Side-chain swaps in a minibinder against a Paenibacillus DUF2653 protein

The binder covers a mostly helical surface on a DUF2653 domain-containing protein from Paenibacillus. Two helical stretches and the segments beside them present a mix of nonpolar, small polar and acidic side chains.

Target sequence: MKIIFNEQDLIDSTCVFGASTYNEVIEDIQVELHHEEGKGITATLHATKSQKSYQLSEQDIIDAAAIYLETYHHFDPNQLVIQLYYEEETGFSAEIENH

Starting minibinder, 63 residues: QSYSFSELQEMYNIAFLRYLALRKSGEASEEEKREARDRLHDLFEQMEEVARRNGMRFPPASQ

Predicted complex (target, then binder):
Amino acid sequence: MKIIFNEQDLIDSTCVFGASTYNEVIEDIQVELHHEEGKGITATLHATKSQKSYQLSEQDIIDAAAIYLETYHHFDPNQLVIQLYYEEETGFSAEIENH
Amino acid sequence: QSYSFSELQEMYNIAFLRYLALRKSGEASEEEKREARDRLHDLFEQMEEVARRNGMRFPPASQ
Repeated sequence: MKIIFNEQDLIDSTCVFGASTYNEVIEDIQVELHHEEGKGITATLHATKSQKSYQLSEQDIIDAAAIYLETYHHFDPNQLVIQLYYEEETGFSAEIENH
Repeated sequence: QSYSFSELQEMYNIAFLRYLALRKSGEASEEEKREARDRLHDLFEQMEEVARRNGMRFPPASQ
């Protein structure tokens, strides 16, 4: 089975991950996805009330998507393979395969 | 059993960190991991319900 995350899905999953990991109010978090040559796809979380920002690696974004699927959609955590993509026309996305 | 959204989020954060630790340990049983995932799912559903009742936007479901 193959699932496609669009940019908003990546933002939402990363937001939940960041709120929980850094103990921030989820409504205050703004997520910015980045594509940089040599660094891959990363994210910056801006917590507006606490006035803090956090950097997330490509692996952090992958973990966020995985946990979101595992807890929200009941997927087996040991069988997910996740790849992140960036394209100018469509923006950020992920392909998730359950083996 | 009338928790606010912020109370549920705090409970979710605690459960999230516990599941993350179990997920990384390599020694946690599949039963322990499943129970932790079930706890997270239950809390997430409660957060969605409370958000809906209060007219709050909580992360939209993926399609």

Nothing here is measured: all structures and effects on binding are computed predictions. Each variant makes one swap in the baseline, meaning the best design so far. The first baseline is the starting design, which cannot be placed on the target with confidence.

1. In the M56R variant, predicted recognition of the target is improved over the baseline. The binder now takes a defined position, with R56, in the loop after helix 2, forming a salt bridge to target E27. Methionine has no charge to offer this acid, so the new pairing plausibly helps locate the binder. M56R is carried forward.

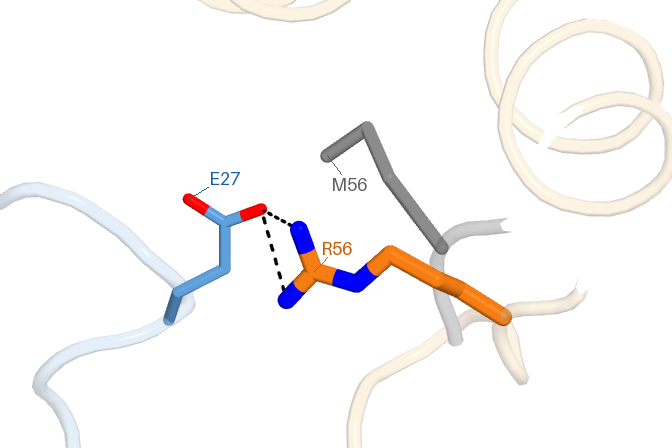
M56R beside target E27, with the old side chain in gray, the new one in orange and the target residue in blue. Throughout, dashed lines are the polar contacts of just the one model drawn; the text goes by what most predictions agree on, which may be fewer bonds.

2. N13R on the target: a predicted improvement. On binder helix 1, N13 hydrogen bonds to target S20 and N23 and rests against the serine. Arginine gives up the bond to target S20, keeps the one to target N23 and packs against both. Its longer chain may cover this polar patch well enough to outweigh the lost bond. N13R joins the baseline.

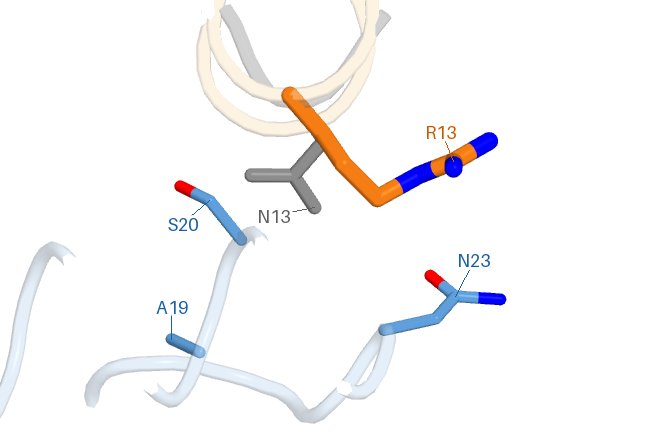
N13R with target A19, S20 and N23.

3. Next is R13A. Predicted affinity for the target: greatly worsened. Alanine removes the side chain that meets target S20 and N23, and the binder no longer has a reliable placement. Both asparagine and arginine can hydrogen bond here, which suggests that the position needs reach and a polar end. The baseline keeps R13.

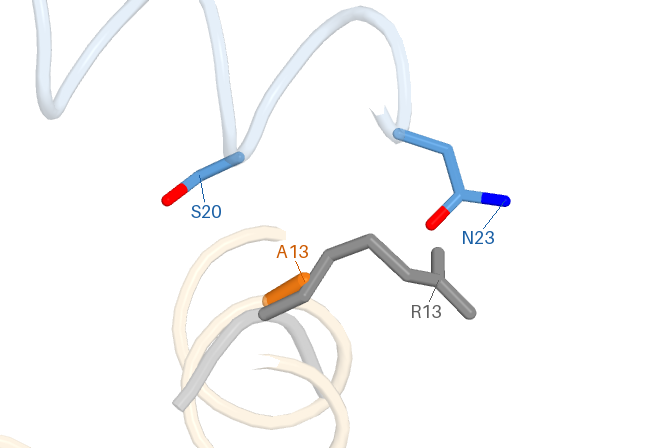
R13A with target S20 and N23.

4. The Y12W variant's modelled binding falls far short of the baseline. Y12, on binder helix 1, lies against target V16, whereas tryptophan yields no convincing complex. The side chain is still aromatic, so the trouble may be the bulk or shape of its double ring. Y12 stays.

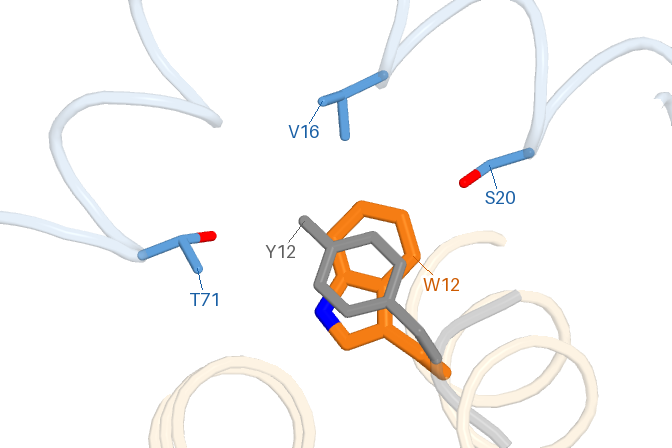
Y12W with target V16, S20 and T71.

5. The F44Y variant is expected to bind more strongly than the baseline. F44, on binder helix 2, already touches target Y68. Tyrosine preserves that contact, adds a hydrogen bond to the same residue and also packs against target Y72. A ring tipped with a hydroxyl seems well matched to these two tyrosines, which are themselves both aromatic and polar. F44Y is kept.

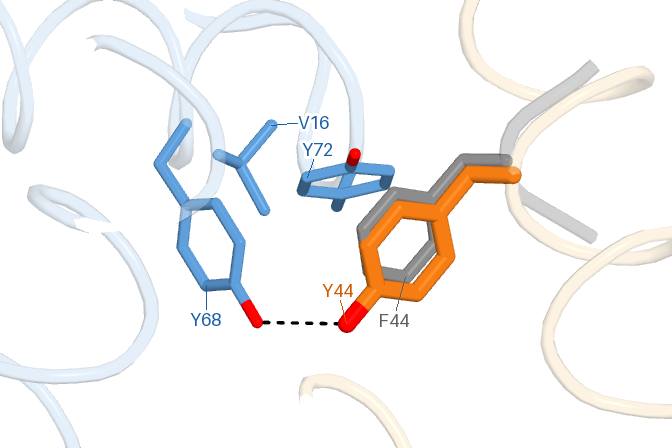
F44Y with target V16, Y68 and Y72.

6. With E31R, the binder is predicted to hold the target about as tightly as the baseline does. Neither side chain at this helix 2 position makes a lasting target contact, which probably explains why even a charge reversal matters so little. The swap is not adopted.

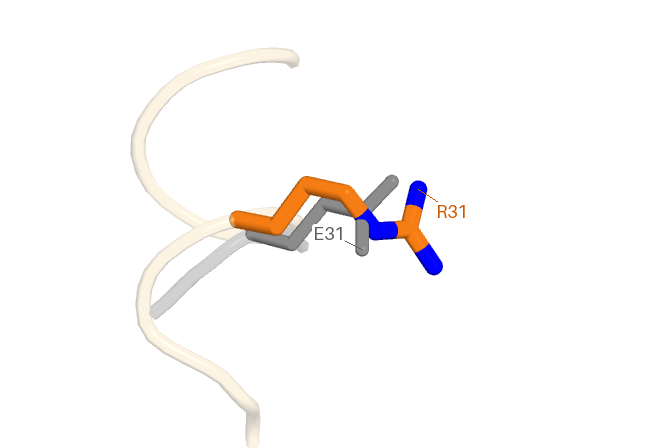
E31R, with no target residue near enough to draw.

7. In the R23S variant, computed recognition of the target is far poorer than in the baseline. R23, on binder helix 1, both leans on target I67 and forms a salt bridge with target E70. Serine, short and neutral, does neither. Binder F5 also loses target I26, and binder Y19 loses target I67, so the arginine may help seat the whole helix. R23 remains.

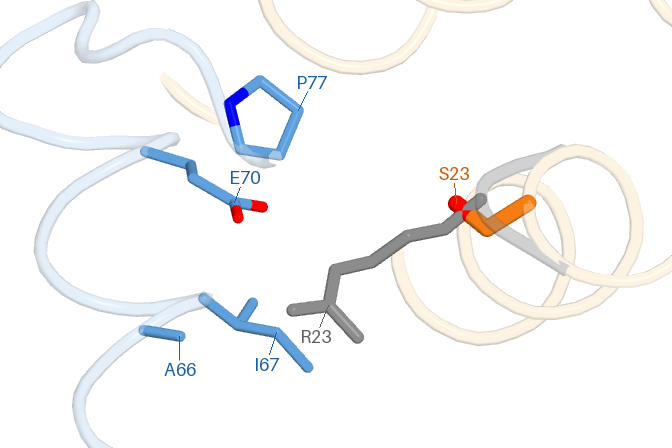
R23S with target A66, I67, E70 and P77.

8. F16I on the target: a large predicted impairment. From the middle of binder helix 1, F16 contacts target F17, S20 and I67, spanning both helical stretches. With isoleucine, the binder's position becomes uncertain. Being hydrophobic is apparently not enough, and a shorter, branched chain may be unable to fill the space of a flat ring. F16 is retained.

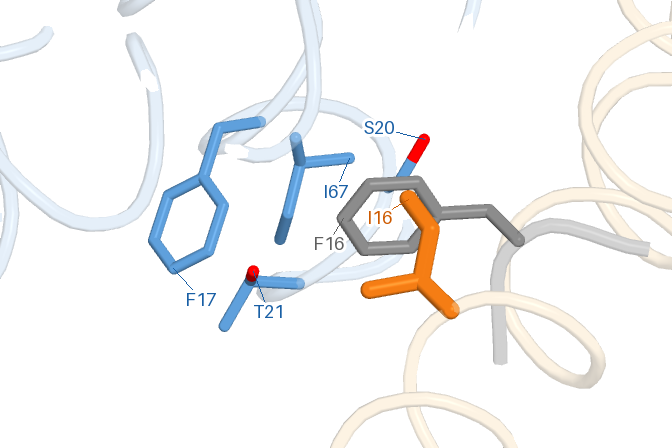
F16I with target F17, S20, T21 and I67.

9. Next is R57Y. Modelled affinity for the target: much worse. In the binder's loop, R57 lies against target Q8 and pairs with the charge of target D12. Tyrosine only grazes these two and target E27, and the binder shifts. Binder H41 gains target H74, but binder F5 and P60 lose target I26, and binder P59 loses target V16. The salt bridge therefore looks like an anchor for the surrounding packing. R57 stays.

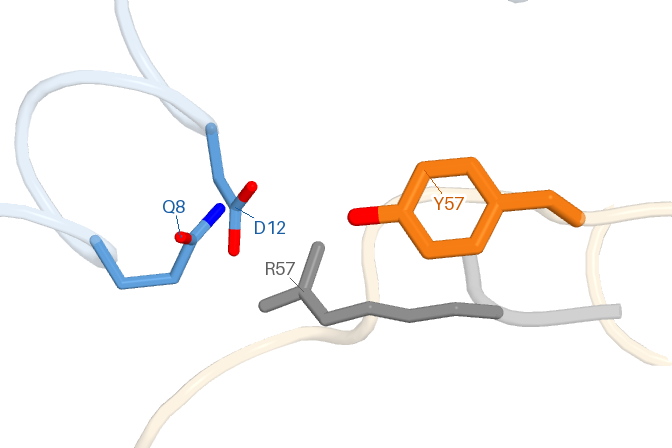
R57Y with target Q8 and D12.

10. The Q9Y variant's predicted binding underperforms the baseline by a wide margin. Q9, on binder helix 1, hydrogen bonds to the backbone of target E24 and I26 and nestles against target V25 and I26. Tyrosine leaves no dependable binding arrangement. Glutamine's amide can donate and accept hydrogen bonds at a spacing that suits exposed backbone, something a bulky phenol probably cannot copy. Q9 is retained.

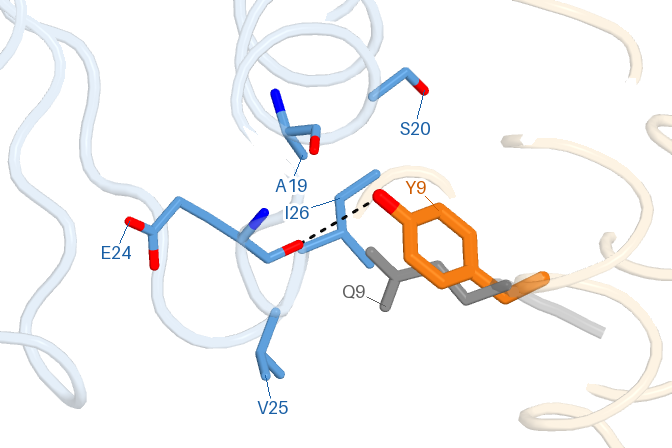
Q9Y with target A19, S20, E24, V25 and I26.

11. The Y12H variant is expected to bind on par with the baseline. This helix 1 position trades packing against target V16 for hydrogen bonds to target S20 and Y72, while binder R37 picks up target T71. The exchange seems roughly even. Taken with Y12W, it suggests that there is room for a single ring but not a double one. The baseline keeps Y12.

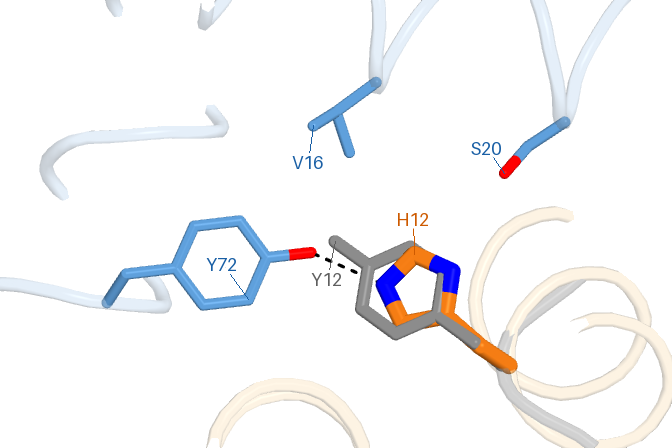
Y12H with target V16, S20 and Y72.

12. With A61M, the binder is predicted to hold the target far more loosely. A61, in the binder's terminal loop, touches target C15 and hydrogen bonds through its backbone to target Q8. Methionine merely brushes that glutamine. Binder Y19 moves from target I67 to E70, and binder R57 loses target Q8. New contacts from binder H41 and Y44 to target H74 and T71, respectively, do not compensate. The longer side chain may keep the loop from lying close. A61 stays.

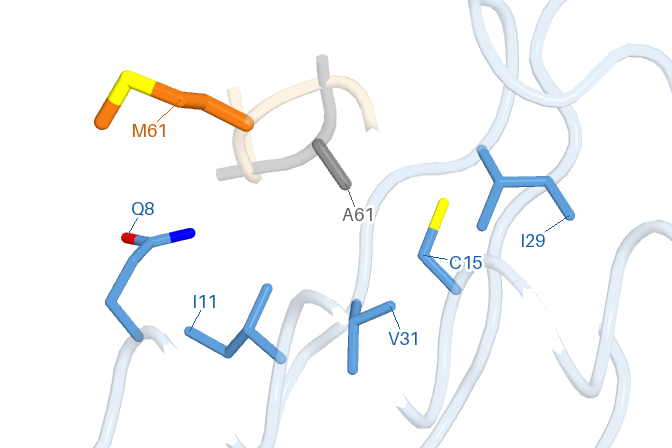
A61M with target Q8, I11, C15, I29 and V31.

13. In the F5W variant, predicted recognition of the target is much poorer than in the baseline. F5, early in binder helix 1, covers target I26 and E27. Tryptophan stays against target E27 and adds a hydrogen bond to it, and binder H41 gains target H74, but position 5 no longer meets target I26. That nonpolar contact may be worth more than the additions. F5 remains.

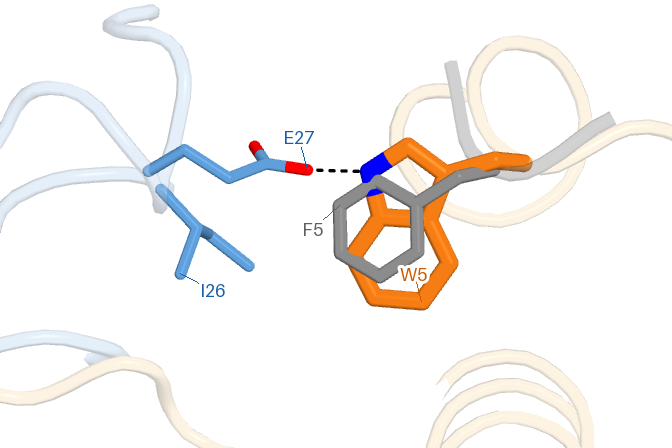
F5W with target I26 and E27.

14. H41R on the target: predicted to be a wash. On binder helix 2, histidine rests against target Y72, and arginine rests against the neighbouring target T71 instead. One contact replaces another and the added charge forms no salt bridge, which fits the even result. H41 is retained.

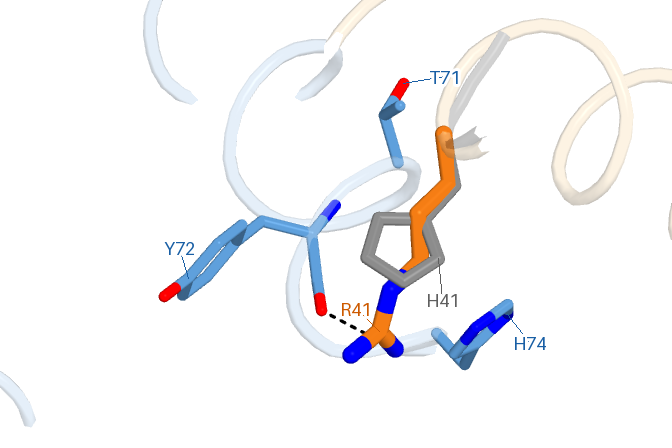
H41R with target T71, Y72 and H74.

15. Next is L40A. Computed affinity for the target: sharply worsened. L40, on binder helix 2, only skims target T71, yet the alanine variant cannot be reliably positioned. So faint a contact does not explain the loss. Leucine may instead support the packing between the binder's own helices. L40 stays.

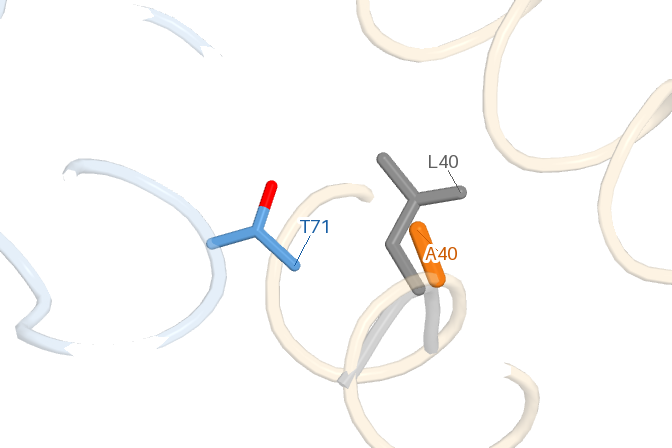
L40A, laid onto the earlier design's pose, with target T71.

16. The E10Q variant's modelled binding falls far below the baseline. At this helix 1 position, glutamate and glutamine alike make only glancing contact with target N23. The swap removes a negative charge with little change in size, and the contacts offer no explanation for the result. E10 remains.

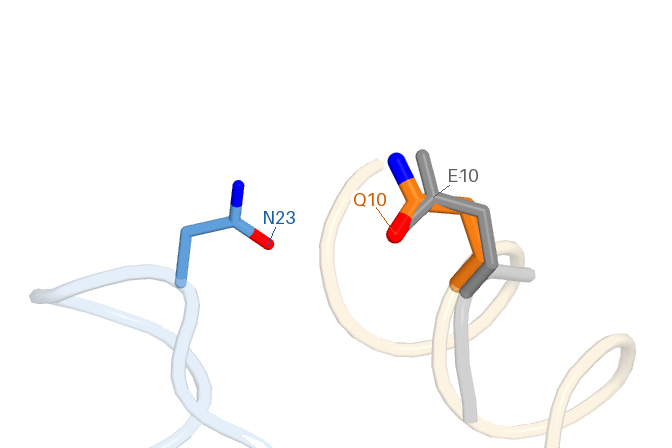
E10Q with target N23.

17. The N54R variant is expected to show stronger binding than the baseline. Neither residue, at the end of binder helix 2, touches the target consistently, so direct contacts do not account for the gain. Long-range attraction to the acidic target or an effect on the adjoining loop is possible, but untested. N54R is carried forward.

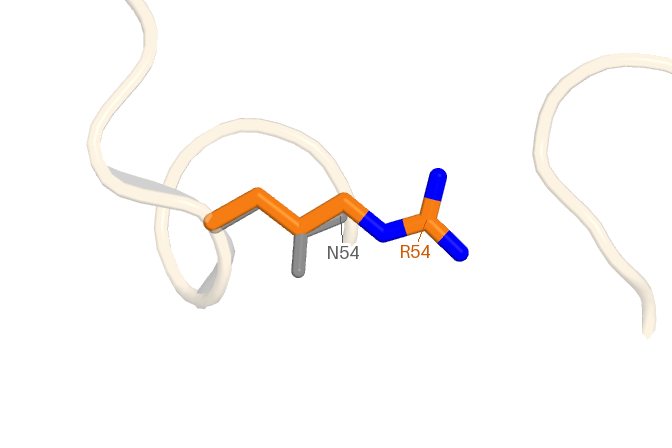
N54R, with no target residue near enough to draw.

18. With S2N, the binder is predicted to bind much as the baseline does. Position 2 lies in the loop before helix 1 and has no persistent target contact with either side chain. Exchanging one small polar residue for another there would be expected to change little. S2 stays.

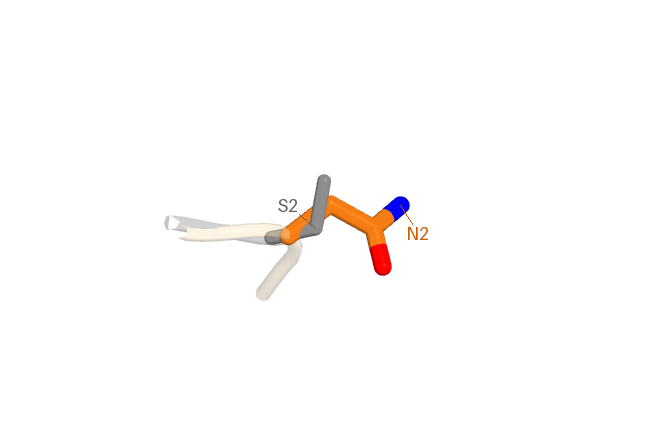
S2N, with no target residue close enough to show.

19. In the L20Q variant, predicted recognition of the target is about equal to that of the baseline. L20, on binder helix 1, just reaches target I67, and glutamine lightly brushes target F17, T21 and I67. Elsewhere, the backbone of binder Q63 gains a hydrogen bond to target Q8, without evident benefit. Position 20 seems peripheral enough to accept either chemistry. The swap is not adopted.

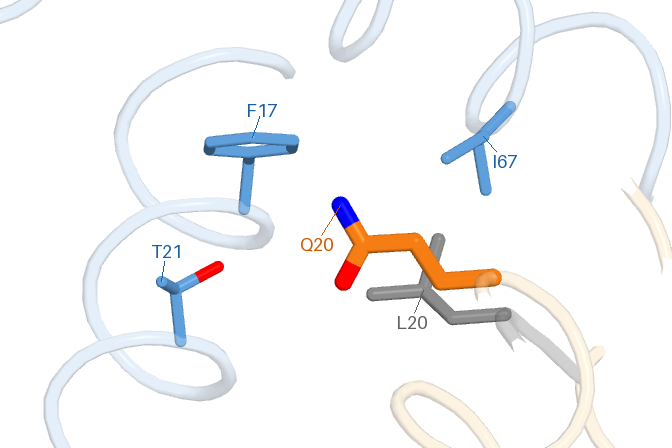
L20Q with target F17, T21 and I67.

The best design overall is N13R/F44Y/N54R/M56R. It is predicted to bind far better than the starting design, and its interface is modelled with confidence.

Final sequence: QSYSFSELQEMYRIAFLRYLALRKSGEASEEEKREARDRLHDLYEQMEEVARRRGRRFPPASQ

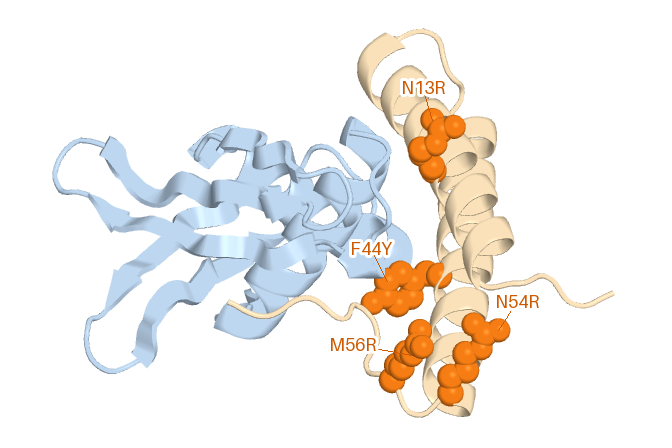
The final complex, with the target in pale blue, the binder in pale orange and the side chains that differ from the start as orange spheres.

For this target, the predictions favor a closely fitted helix 1. Binder F5 covers target I26 and E27, binder Q9 bonds to the backbone of target E24 and I26, and binder F16 spans target F17, S20 and I67. Binder position 12 suits a single ring, either tyrosine or histidine, while position 13 does best with a long polar arginine over target S20 and N23. Binder Y19 and R23 each combine packing against target I67 with a polar link to target E70.

On helix 2, the predictions favor tyrosine at position 44, facing target Y68 and Y72, supported by binder R37, L40 and H41 along target E70 to Y72. The following loop does best with arginines at 56 and 57, paired with target E27 and D12, respectively. Binder F58, P59 and P60 add packing around target V16 and I26, and position 61 prefers small alanine to methionine. Binder E10, L40 and R54 are also favored, for reasons their target contacts leave unclear.

The swaps to avoid, on these predictions, are tryptophan at binder positions 5 and 12, tyrosine at 9 and 57, isoleucine at 16, and short side chains at 13, 23 and 40. Extra positive charge is no general remedy, since arginine brings no predicted gain at 31 or 41. Its clearest use is where it can reach a particular acid on the target.